# Fitting a minibinder to the helices of FliT

How does a small protein grip a surface where oily and charged side chains lie side by side? That is the problem posed by the flagellar protein FliT from Gallaecimonas. Its helices mix leucines and methionine with aspartate, lysine and arginine, and covering the former can mean taking water away from the latter.

The target sequence is: MTPPLKVQIDALARTLLASAKAREWLALARHDQTTAKLLDSLKPVPAELTAALANLKRAHQEAMALAEAEKQRLSGQINHVRDNQEGLRAYRQMEEIA

The starting binder, 89 residues long, is: MKKEEIIKEIDKRLEELEKEIEKLEKEYEESKKKAKEIKEKMKEKGDEYSVEDFVEFEVFMDSTVIVDLVVLAENALKQLEELWDKLLE

The two are predicted to dock like this:
């Protein structure tokens, strides 16, 4: 049984944002793929869906902002690991001189 | 596992991670170019559906890459932290 498109769009909006806030990134990716598939099926776009699609857009924008912030945080941690490796390499080089 | 083997494994994982990040960032840039092209075509068509709304949905493809990057980085960091902890024991 398939829910009406408006119901599906509203549910996706809530699920995208909830997944991002909960930091459930694999779930977010899955829901984003579902969203893209549904949007591909909207031709021509019914006027009655305009408000639901605007809401989905807002939820998607907020979810992606949360994902981008997390990517930036993780990038910092990756840089820290790289810096540790460079320090360890320098230390090992000094031991070889001795 | 010997400390030298752990160090080599960390180097290997960092190299692999950096390659995959570069690949995904390249895909992100390509997706942004496609989204721009679609936005321009929709403006010319004059659809009742908001061009900004449609373009925002096309950015989903770009946003999927960002989510993939987060998942990749998160999983890789967990593995790297475990290796680093073994190194410091």
């Amino acid at each position: 049984m398939t829910p009406p498109l408006k119901v599906q769009i509203d549910a996706l909006a809530r699920t995208l944002l909830a997944s991002a806030k909960a930091r459930e990134w694999l779930a977010l990716a899955r829901h984003d793929q579902t969203t893209a598939k549904l949007l591909d099926s909207l031709k021509p776009v019914p006027a009655e869906l305009t408000a639901a699609l605007a809401n989905l857009k807002r939820a998607h924008q907020e979810a992606m902002a949360l994902a981008e912030a997390e990517k930036q945080r993780l990038s910092g941690q990756i840089n820290h690991v790289r810096d540790n490796q460079e320090g360890l390499r320098a230390y090992r080089q000094m031991e070889e001189i001795a | 596992m010997k400390k030298e083997e752990i160090i080599k494994e960390i180097d290997k994982r960092l190299e692999e991670l950096e390659k995959e990040i570069e690949k995904l960032e390249k895909e992100y840039e390509e997706s942004k170019k496609k989204a721009k092209e679609i936005k321009e075509k929709m403006k010319e068509k004059g659809d009742e559906y908001s061009v900004e709304d449609f373009v925002e949905f096309e950015v989903f493809m770009d946003s999927t890459v960002i989510v993939d990057l987060v998942v990749l980085a998160e999983n890789a960091l967990k593995q790297l932290e475990e290796l680093w902890d073994k190194l410091l024991e």

All structures and binding effects here are computed rather than measured, and they may be mistaken. Each trial mutates the binder and is compared with the baseline, the best design so far.

## The second helix and the polar contacts

Problem: Neither Tyr49, in a binder loop, nor Glu58, in the second helix, keeps a steady hold on the target. What do Tyr49Phe and Glu58Tyr do?

Solution: The pair is expected to help and becomes the baseline. Phe49 rests against target Lys57, while Tyr58 hydrogen-bonds to target Asp32 and lies against Thr35, Ala36, Leu39 and His60. A ring with a polar tip plausibly suits this mixed patch better than another acid, though the two mutations share the credit.

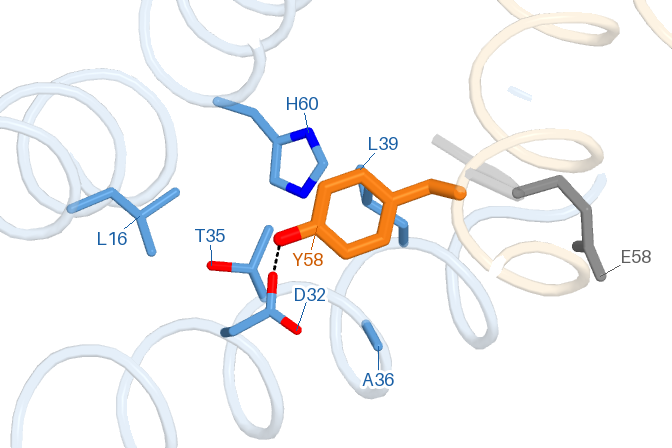
Glu58Tyr near target Asp32, Leu39 and His60, with the old side chain in gray, the new one in orange and target residues in blue. Only one of the repeated predictions is pictured each time, with dashes for its possible hydrogen bonds; the text goes by what most predictions agree on, which may be fewer bonds.

Problem: On the first helix, Glu4 forms a salt bridge with target Arg92, and Glu25 with target Lys71. What follows from Glu4Gln and Glu25Ser?

Solution: The predicted effect is negative, and the binder can no longer be placed reliably. Losing both charge pairs may be responsible, but their effects cannot be separated.

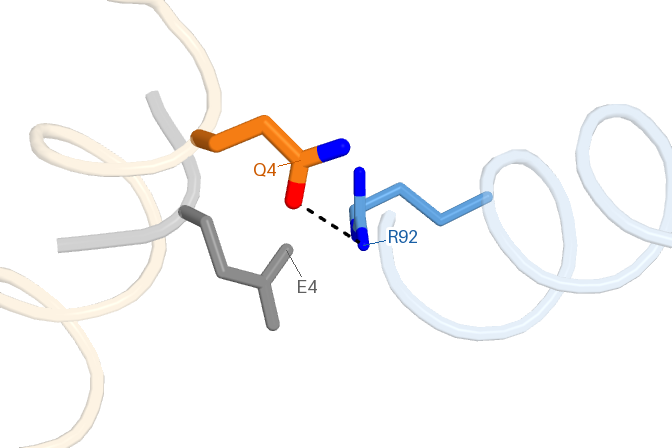
Glu4Gln beside target Arg92.

Problem: Thr64, on the third helix, only grazes target Ala29, Asp32 and Gln33. Does Thr64Asn matter?

Solution: It is predicted to be harmless but no improvement, so the baseline stays. Asn64 brushes Ala29 and Gln33, suggesting a position that contributes little.

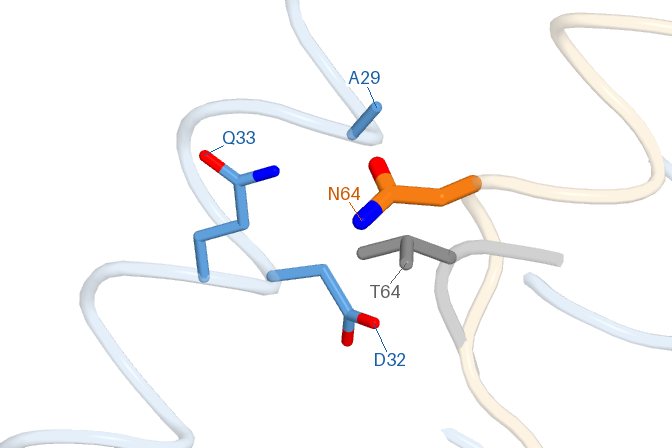
Thr64Asn near target Ala29, Asp32 and Gln33.

Problem: What happens when Glu25Leu alone replaces the acid paired with target Lys71?

Solution: The binder is predicted to bind more weakly, and its position becomes uncertain. Leucine cannot pair with lysine's charge, and its oily bulk may be awkward at this polar spot.

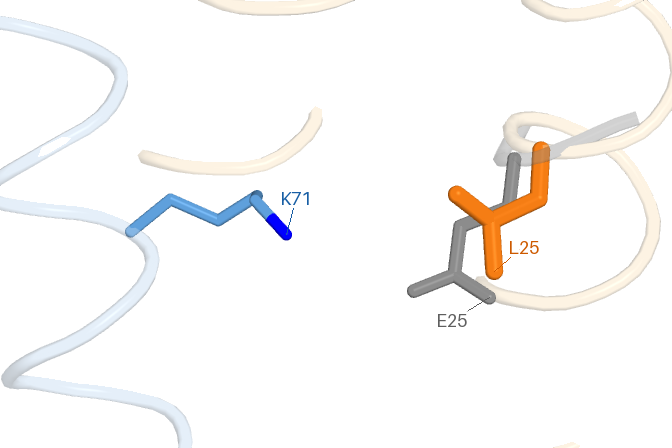
Glu25Leu beside target Lys71.

## The third helix and its neighbours

Problem: Binder Leu77 nestles against target Leu74, Gln77 and Ile78. How does Leu77Asn fare?

Solution: It is expected to hurt, and no dependable binding arrangement emerges. Asparagine is similar in size, but its amide probably makes a poor partner for leucine and isoleucine.

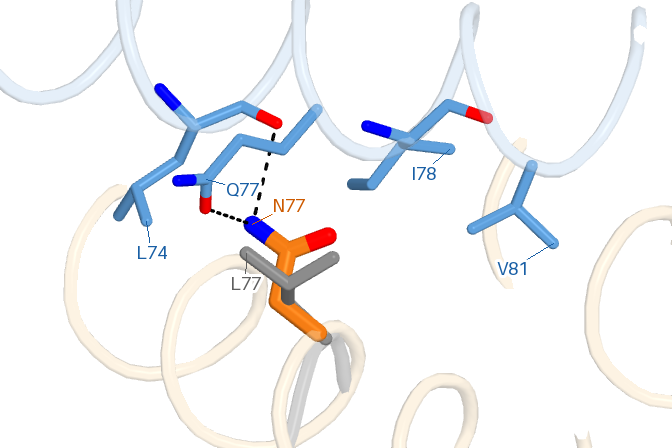
Leu77Asn among target Leu74, Gln77, Ile78 and Val81.

Problem: Glu4 pairs with target Arg92, and Phe54, on the second helix, leans on target Lys57. What about Glu4Met with Phe54Asn?

Solution: Together they are predicted to be harmful, leaving the placement in doubt. Losing the ring that covers lysine's hydrocarbon stem is a plausible cause, although Glu4Met may contribute.

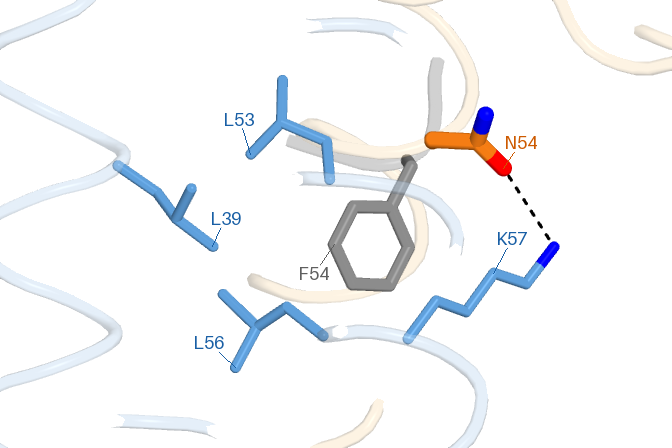
Phe54Asn near target Leu39, Leu53, Leu56 and Lys57.

Problem: Phe49 touches target Lys57, and Val70 sits against target Trp25, Glu70, Lys71 and Leu74. What comes of Phe49Ser and Val70Ala?

Solution: Weaker binding is predicted, with no trustworthy model of the contacts. Both mutations remove nonpolar surface, so either could loosen the fit.

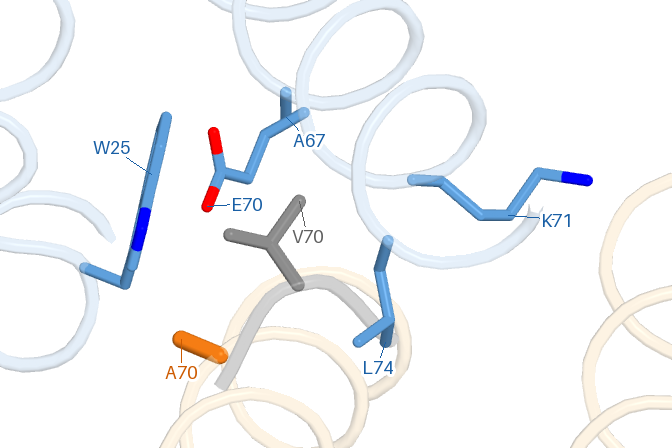
Val70Ala near target Trp25, Glu70, Lys71 and Leu74.

Problem: Glu25 pairs with target Lys71, while Tyr58 bonds to target Asp32 and covers the patch around Leu39. What do Glu25Ala and Tyr58Trp change?

Solution: The predicted effect is neutral, and the baseline stays. Ala25 has no lasting contact. Trp58 keeps the hydrogen bond and also reaches target Leu16 and Leu56, while binder Lys32 gains a salt bridge with target Glu68. These gains may offset a loss, or the Lys71 bridge may matter less than Glu25Leu suggests.

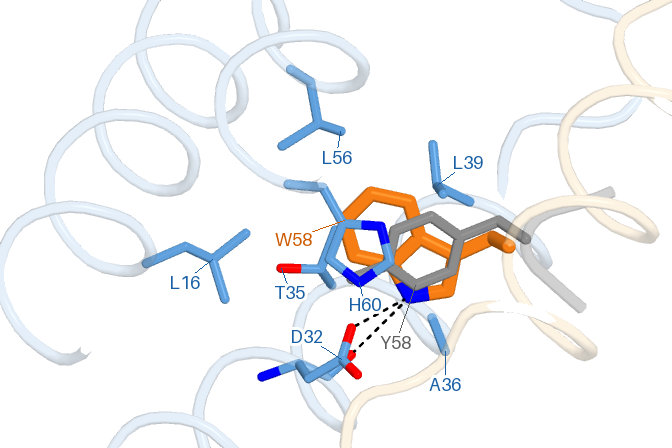
Tyr58Trp among target Leu16, Asp32, Leu39, Leu56 and His60.

Problem: Binder Glu74 touches target Leu74 and sits near the like charge of target Glu70, while binder Leu77 meets target Leu74, Gln77 and Ile78. How do Glu74Phe and Leu77Glu fare?

Solution: They are expected to hurt badly, and the model cannot settle on a placement. Any relief from charge repulsion is probably outweighed by putting an acid on an oily patch, though the new ring could also be at fault.

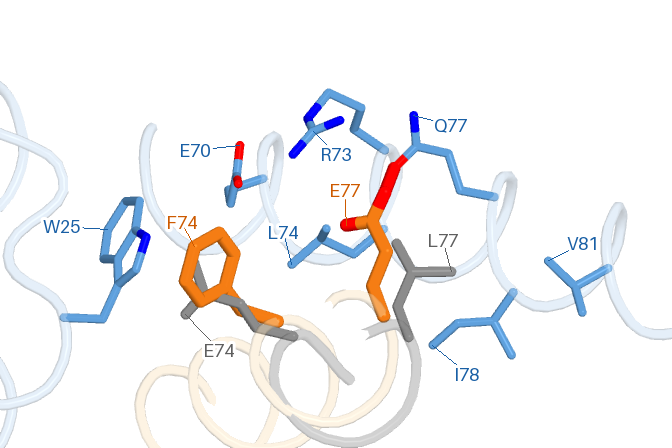
Leu77Glu and Glu74Phe near target Glu70, Leu74, Gln77 and Ile78.

## The first helix and the rim

Problem: Ile10 lies against target Gln85. What does Ile10Thr do?

Solution: The predicted effect is negative, and the docking becomes unreliable. Threonine is smaller and more polar, so it may weaken this contact or the packing between the binder's own helices.

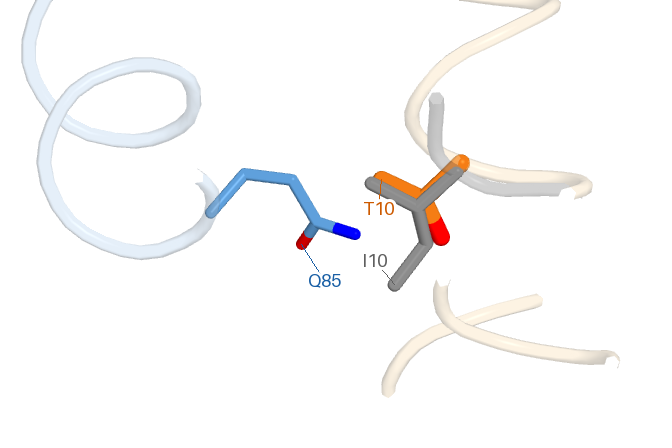
Ile10Thr beside target Gln85.

Problem: Val51 contacts target Val45, Thr50 and Leu53, and Thr64 skims target Ala29, Asp32 and Gln33. Do Val51Tyr and Thr64Arg make a difference?

Solution: Predicted binding is about the same, so neither is kept. Tyr51 retains Thr50 and Leu53 but not Val45, and Arg64 only brushes Asp32. An opposite charge nearby evidently does not guarantee a salt bridge.

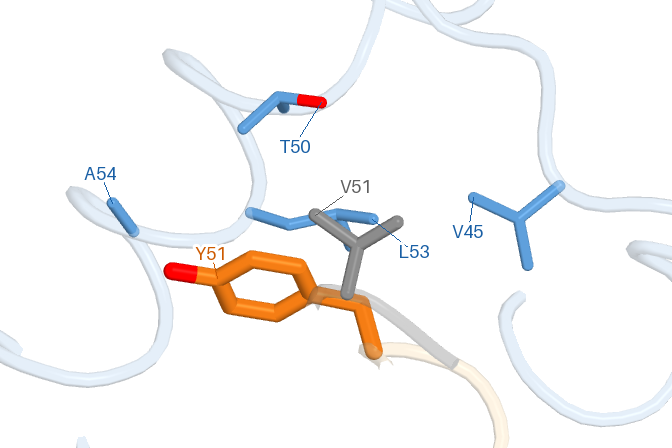
Val51Tyr near target Val45, Thr50, Leu53 and Ala54.

Problem: Glu4 and Glu25 pair with target Arg92 and Lys71, respectively. What is the effect of Glu4Tyr with Glu25Asp?

Solution: The combination is predicted to be harmless, without displacing the baseline. The shorter Asp25 still bridges to Lys71, Tyr4 hardly reaches Arg92, and binder Glu74 gains a hydrogen bond to target Trp25. The Arg92 bridge appears dispensable, at least here.

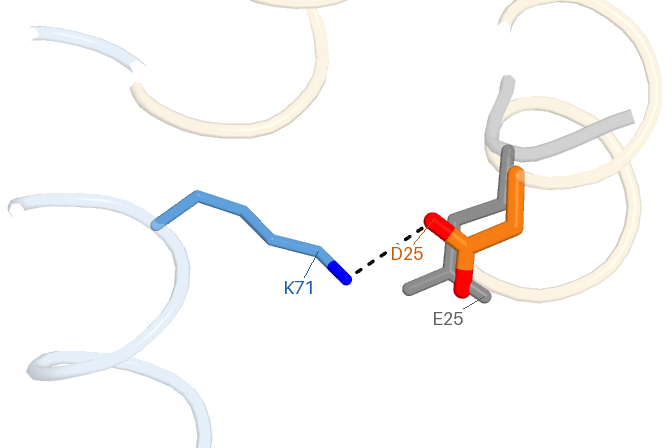
Glu25Asp beside target Lys71.

## Around His60 and along the flanking helices

Problem: Ser63, at the start of the third helix, makes only glancing contact with target Asp32, His60 and Met64. What does Ser63Leu do?

Solution: The binder is predicted to bind much more tightly, and this becomes the baseline. Leu63 fits against target Leu28, Asp32, His60 and Met64, and its backbone hydrogen-bonds to Asp32. Leucine probably fills a partly oily hollow that serine leaves open. Binder Phe49 also gains a backbone hydrogen bond with target Lys57.

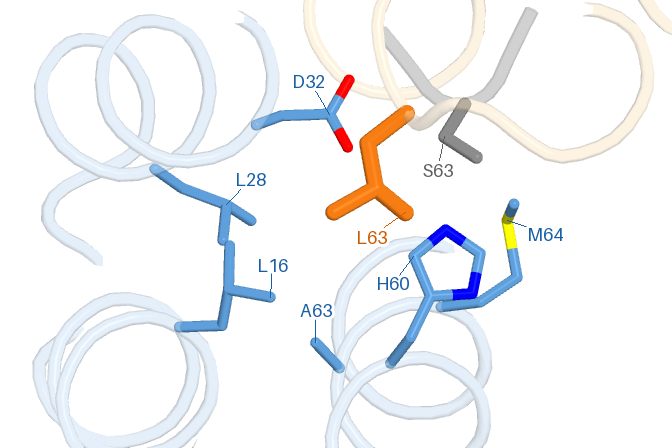
Ser63Leu among target Leu28, Asp32, His60 and Met64.

Problem: Phe54 now lies against target Leu39, Leu56, Lys57 and His60, and Leu77 against target Leu74, Gln77 and Ile78. What follows from Phe54Arg and Leu77Met?

Solution: The predicted effect is strongly negative. The binder shifts, leaving Arg54 without a steady partner and carrying Met77 over to target Leu28, Asp32, His60, Ala63 and Met64. Putting a positive charge among leucines and beside a lysine is the likelier cause, but neither mutation is tested alone.

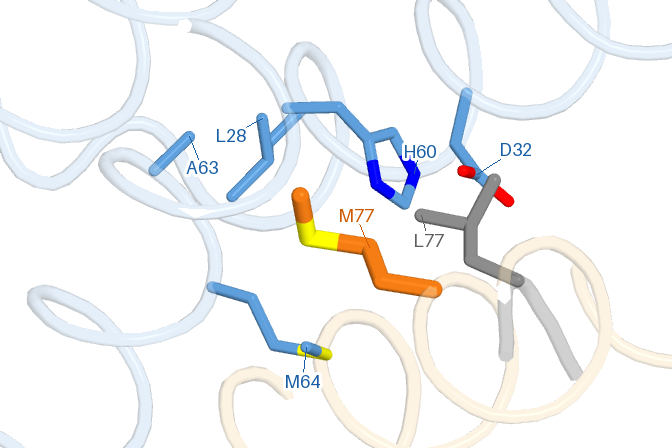
Leu77Met near target Leu28, Asp32, His60 and Met64, with the old binder laid onto the new pose.

Problem: Leu80, on the third helix, scarcely reaches target Val81. How does Leu80Trp fare?

Solution: It is expected to hurt considerably. Trp80 does contact Val81, but binder Ile7 loses its backbone hydrogen bond to target Gln85, Asp11 loses its packing there, and Trp84 parts from target Asn84. The large ring may wedge this end of the interface apart.

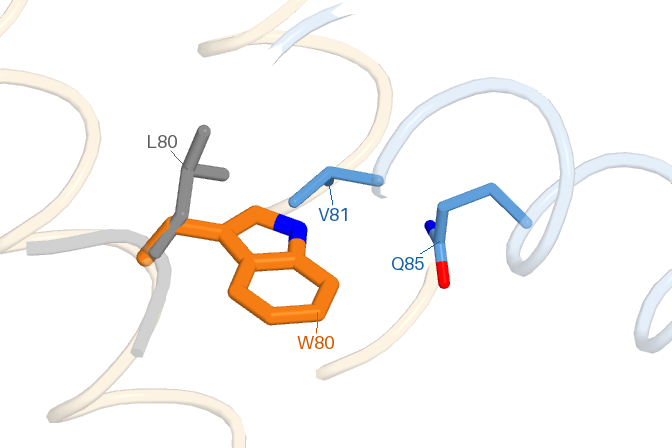
Leu80Trp near target Val81 and Gln85.

Problem: Phe54 covers target Leu39, Leu56, Lys57 and His60, while Val67 meets target Trp25, Leu28 and Ala29. What do Phe54Trp and Val67Leu bring?

Solution: The pair is predicted to be helpful and becomes the baseline. Both residues keep the same partners, and binder Tyr58 gains a hydrogen bond to target His60, though some nearby contacts lapse. The larger side chains may fill their sites more completely, but it is unclear which matters more.

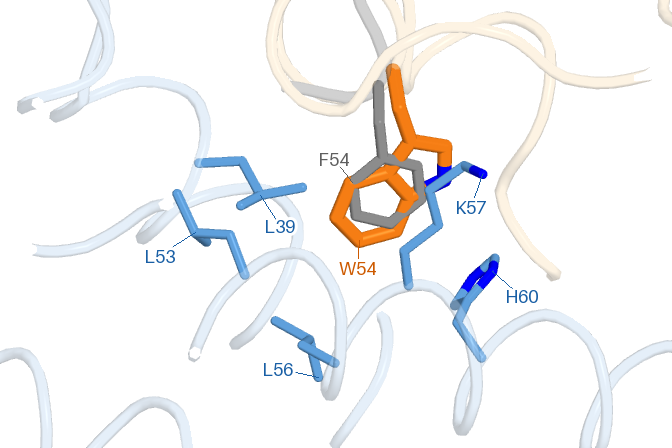
Phe54Trp among target Leu39, Leu56, Lys57 and His60.

Problem: Val55 rests on target Leu39, Lys43 and Val45, and binder Glu74 remains close to target Glu70. What about Val55Trp with Glu74Trp?

Solution: Much weaker binding is predicted. Trp55 reaches target Ala36 and Asp40 but leaves Val45, and Trp74 only grazes target Leu74. Binder Ile7 and Asp11 again lose contacts with target Gln85, so either ring may be unsettling the wider fit.

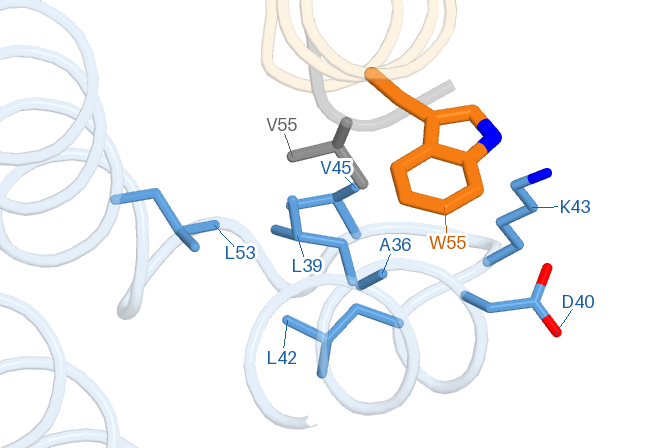
Val55Trp near target Ala36, Leu39, Asp40, Lys43 and Val45.

Problem: What does Val55Ile do on its own, adding one carbon where valine meets target Leu39, Lys43 and Val45?

Solution: It is predicted to be very harmful. Ile55 keeps Leu39 and Val45 but loses Lys43, while binder Trp54 loses its contact with target His60 and Tyr58 its hydrogen bond there. Extra bulk may nudge the second helix, although the contacts do not fully explain so large an effect.

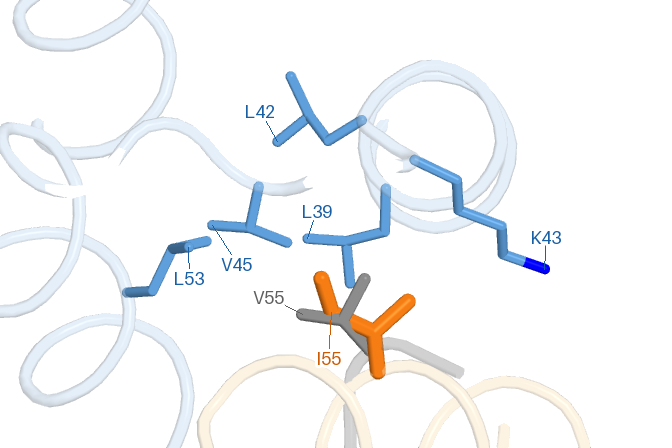
Val55Ile near target Leu39, Lys43 and Val45.

## The whole interface

The best design carries Tyr49Phe, Phe54Trp, Glu58Tyr, Ser63Leu and Val67Leu. It is predicted to bind much more tightly than the start, with a confidently modelled interface.

Its sequence is: MKKEEIIKEIDKRLEELEKEIEKLEKEYEESKKKAKEIKEKMKEKGDEFSVEDWVEFYVFMDLTVILDLVVLAENALKQLEELWDKLLE

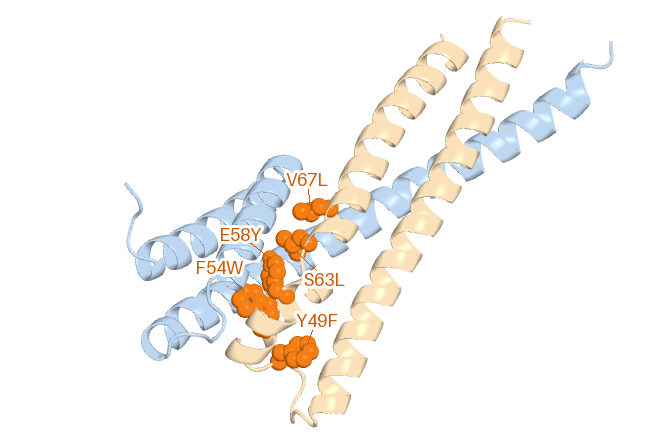
The final complex, with the target in pale blue, the binder in pale orange and the side chains that differ from the start as orange spheres.

The predictions favor filling the area around target His60. The clearest case is leucine at binder position 63, against target Leu28 and Met64. They also favor, though only in paired mutations, a large aromatic at 54, an aromatic able to hydrogen-bond to target Asp32 at 58, and leucine at 67 beside target Trp25.

Elsewhere, the predictions favor keeping binder Ile10, Val55, Leu77 and Leu80, and probably Val70. An acid at 25 suits target Lys71 without being essential. Binder Asp11 and Glu18 pair with target Arg89 and Arg82, but their importance is untested. Positions 4, 51 and 64 appear to allow some variation.

The changes to avoid, by these predictions, are polar replacements at binder positions 10, 54 and 77, leucine at 25, and extra bulk at 55 or 80. FliT appears to want nonpolar side chains sized to each hollow, since a new contact can cost established ones nearby.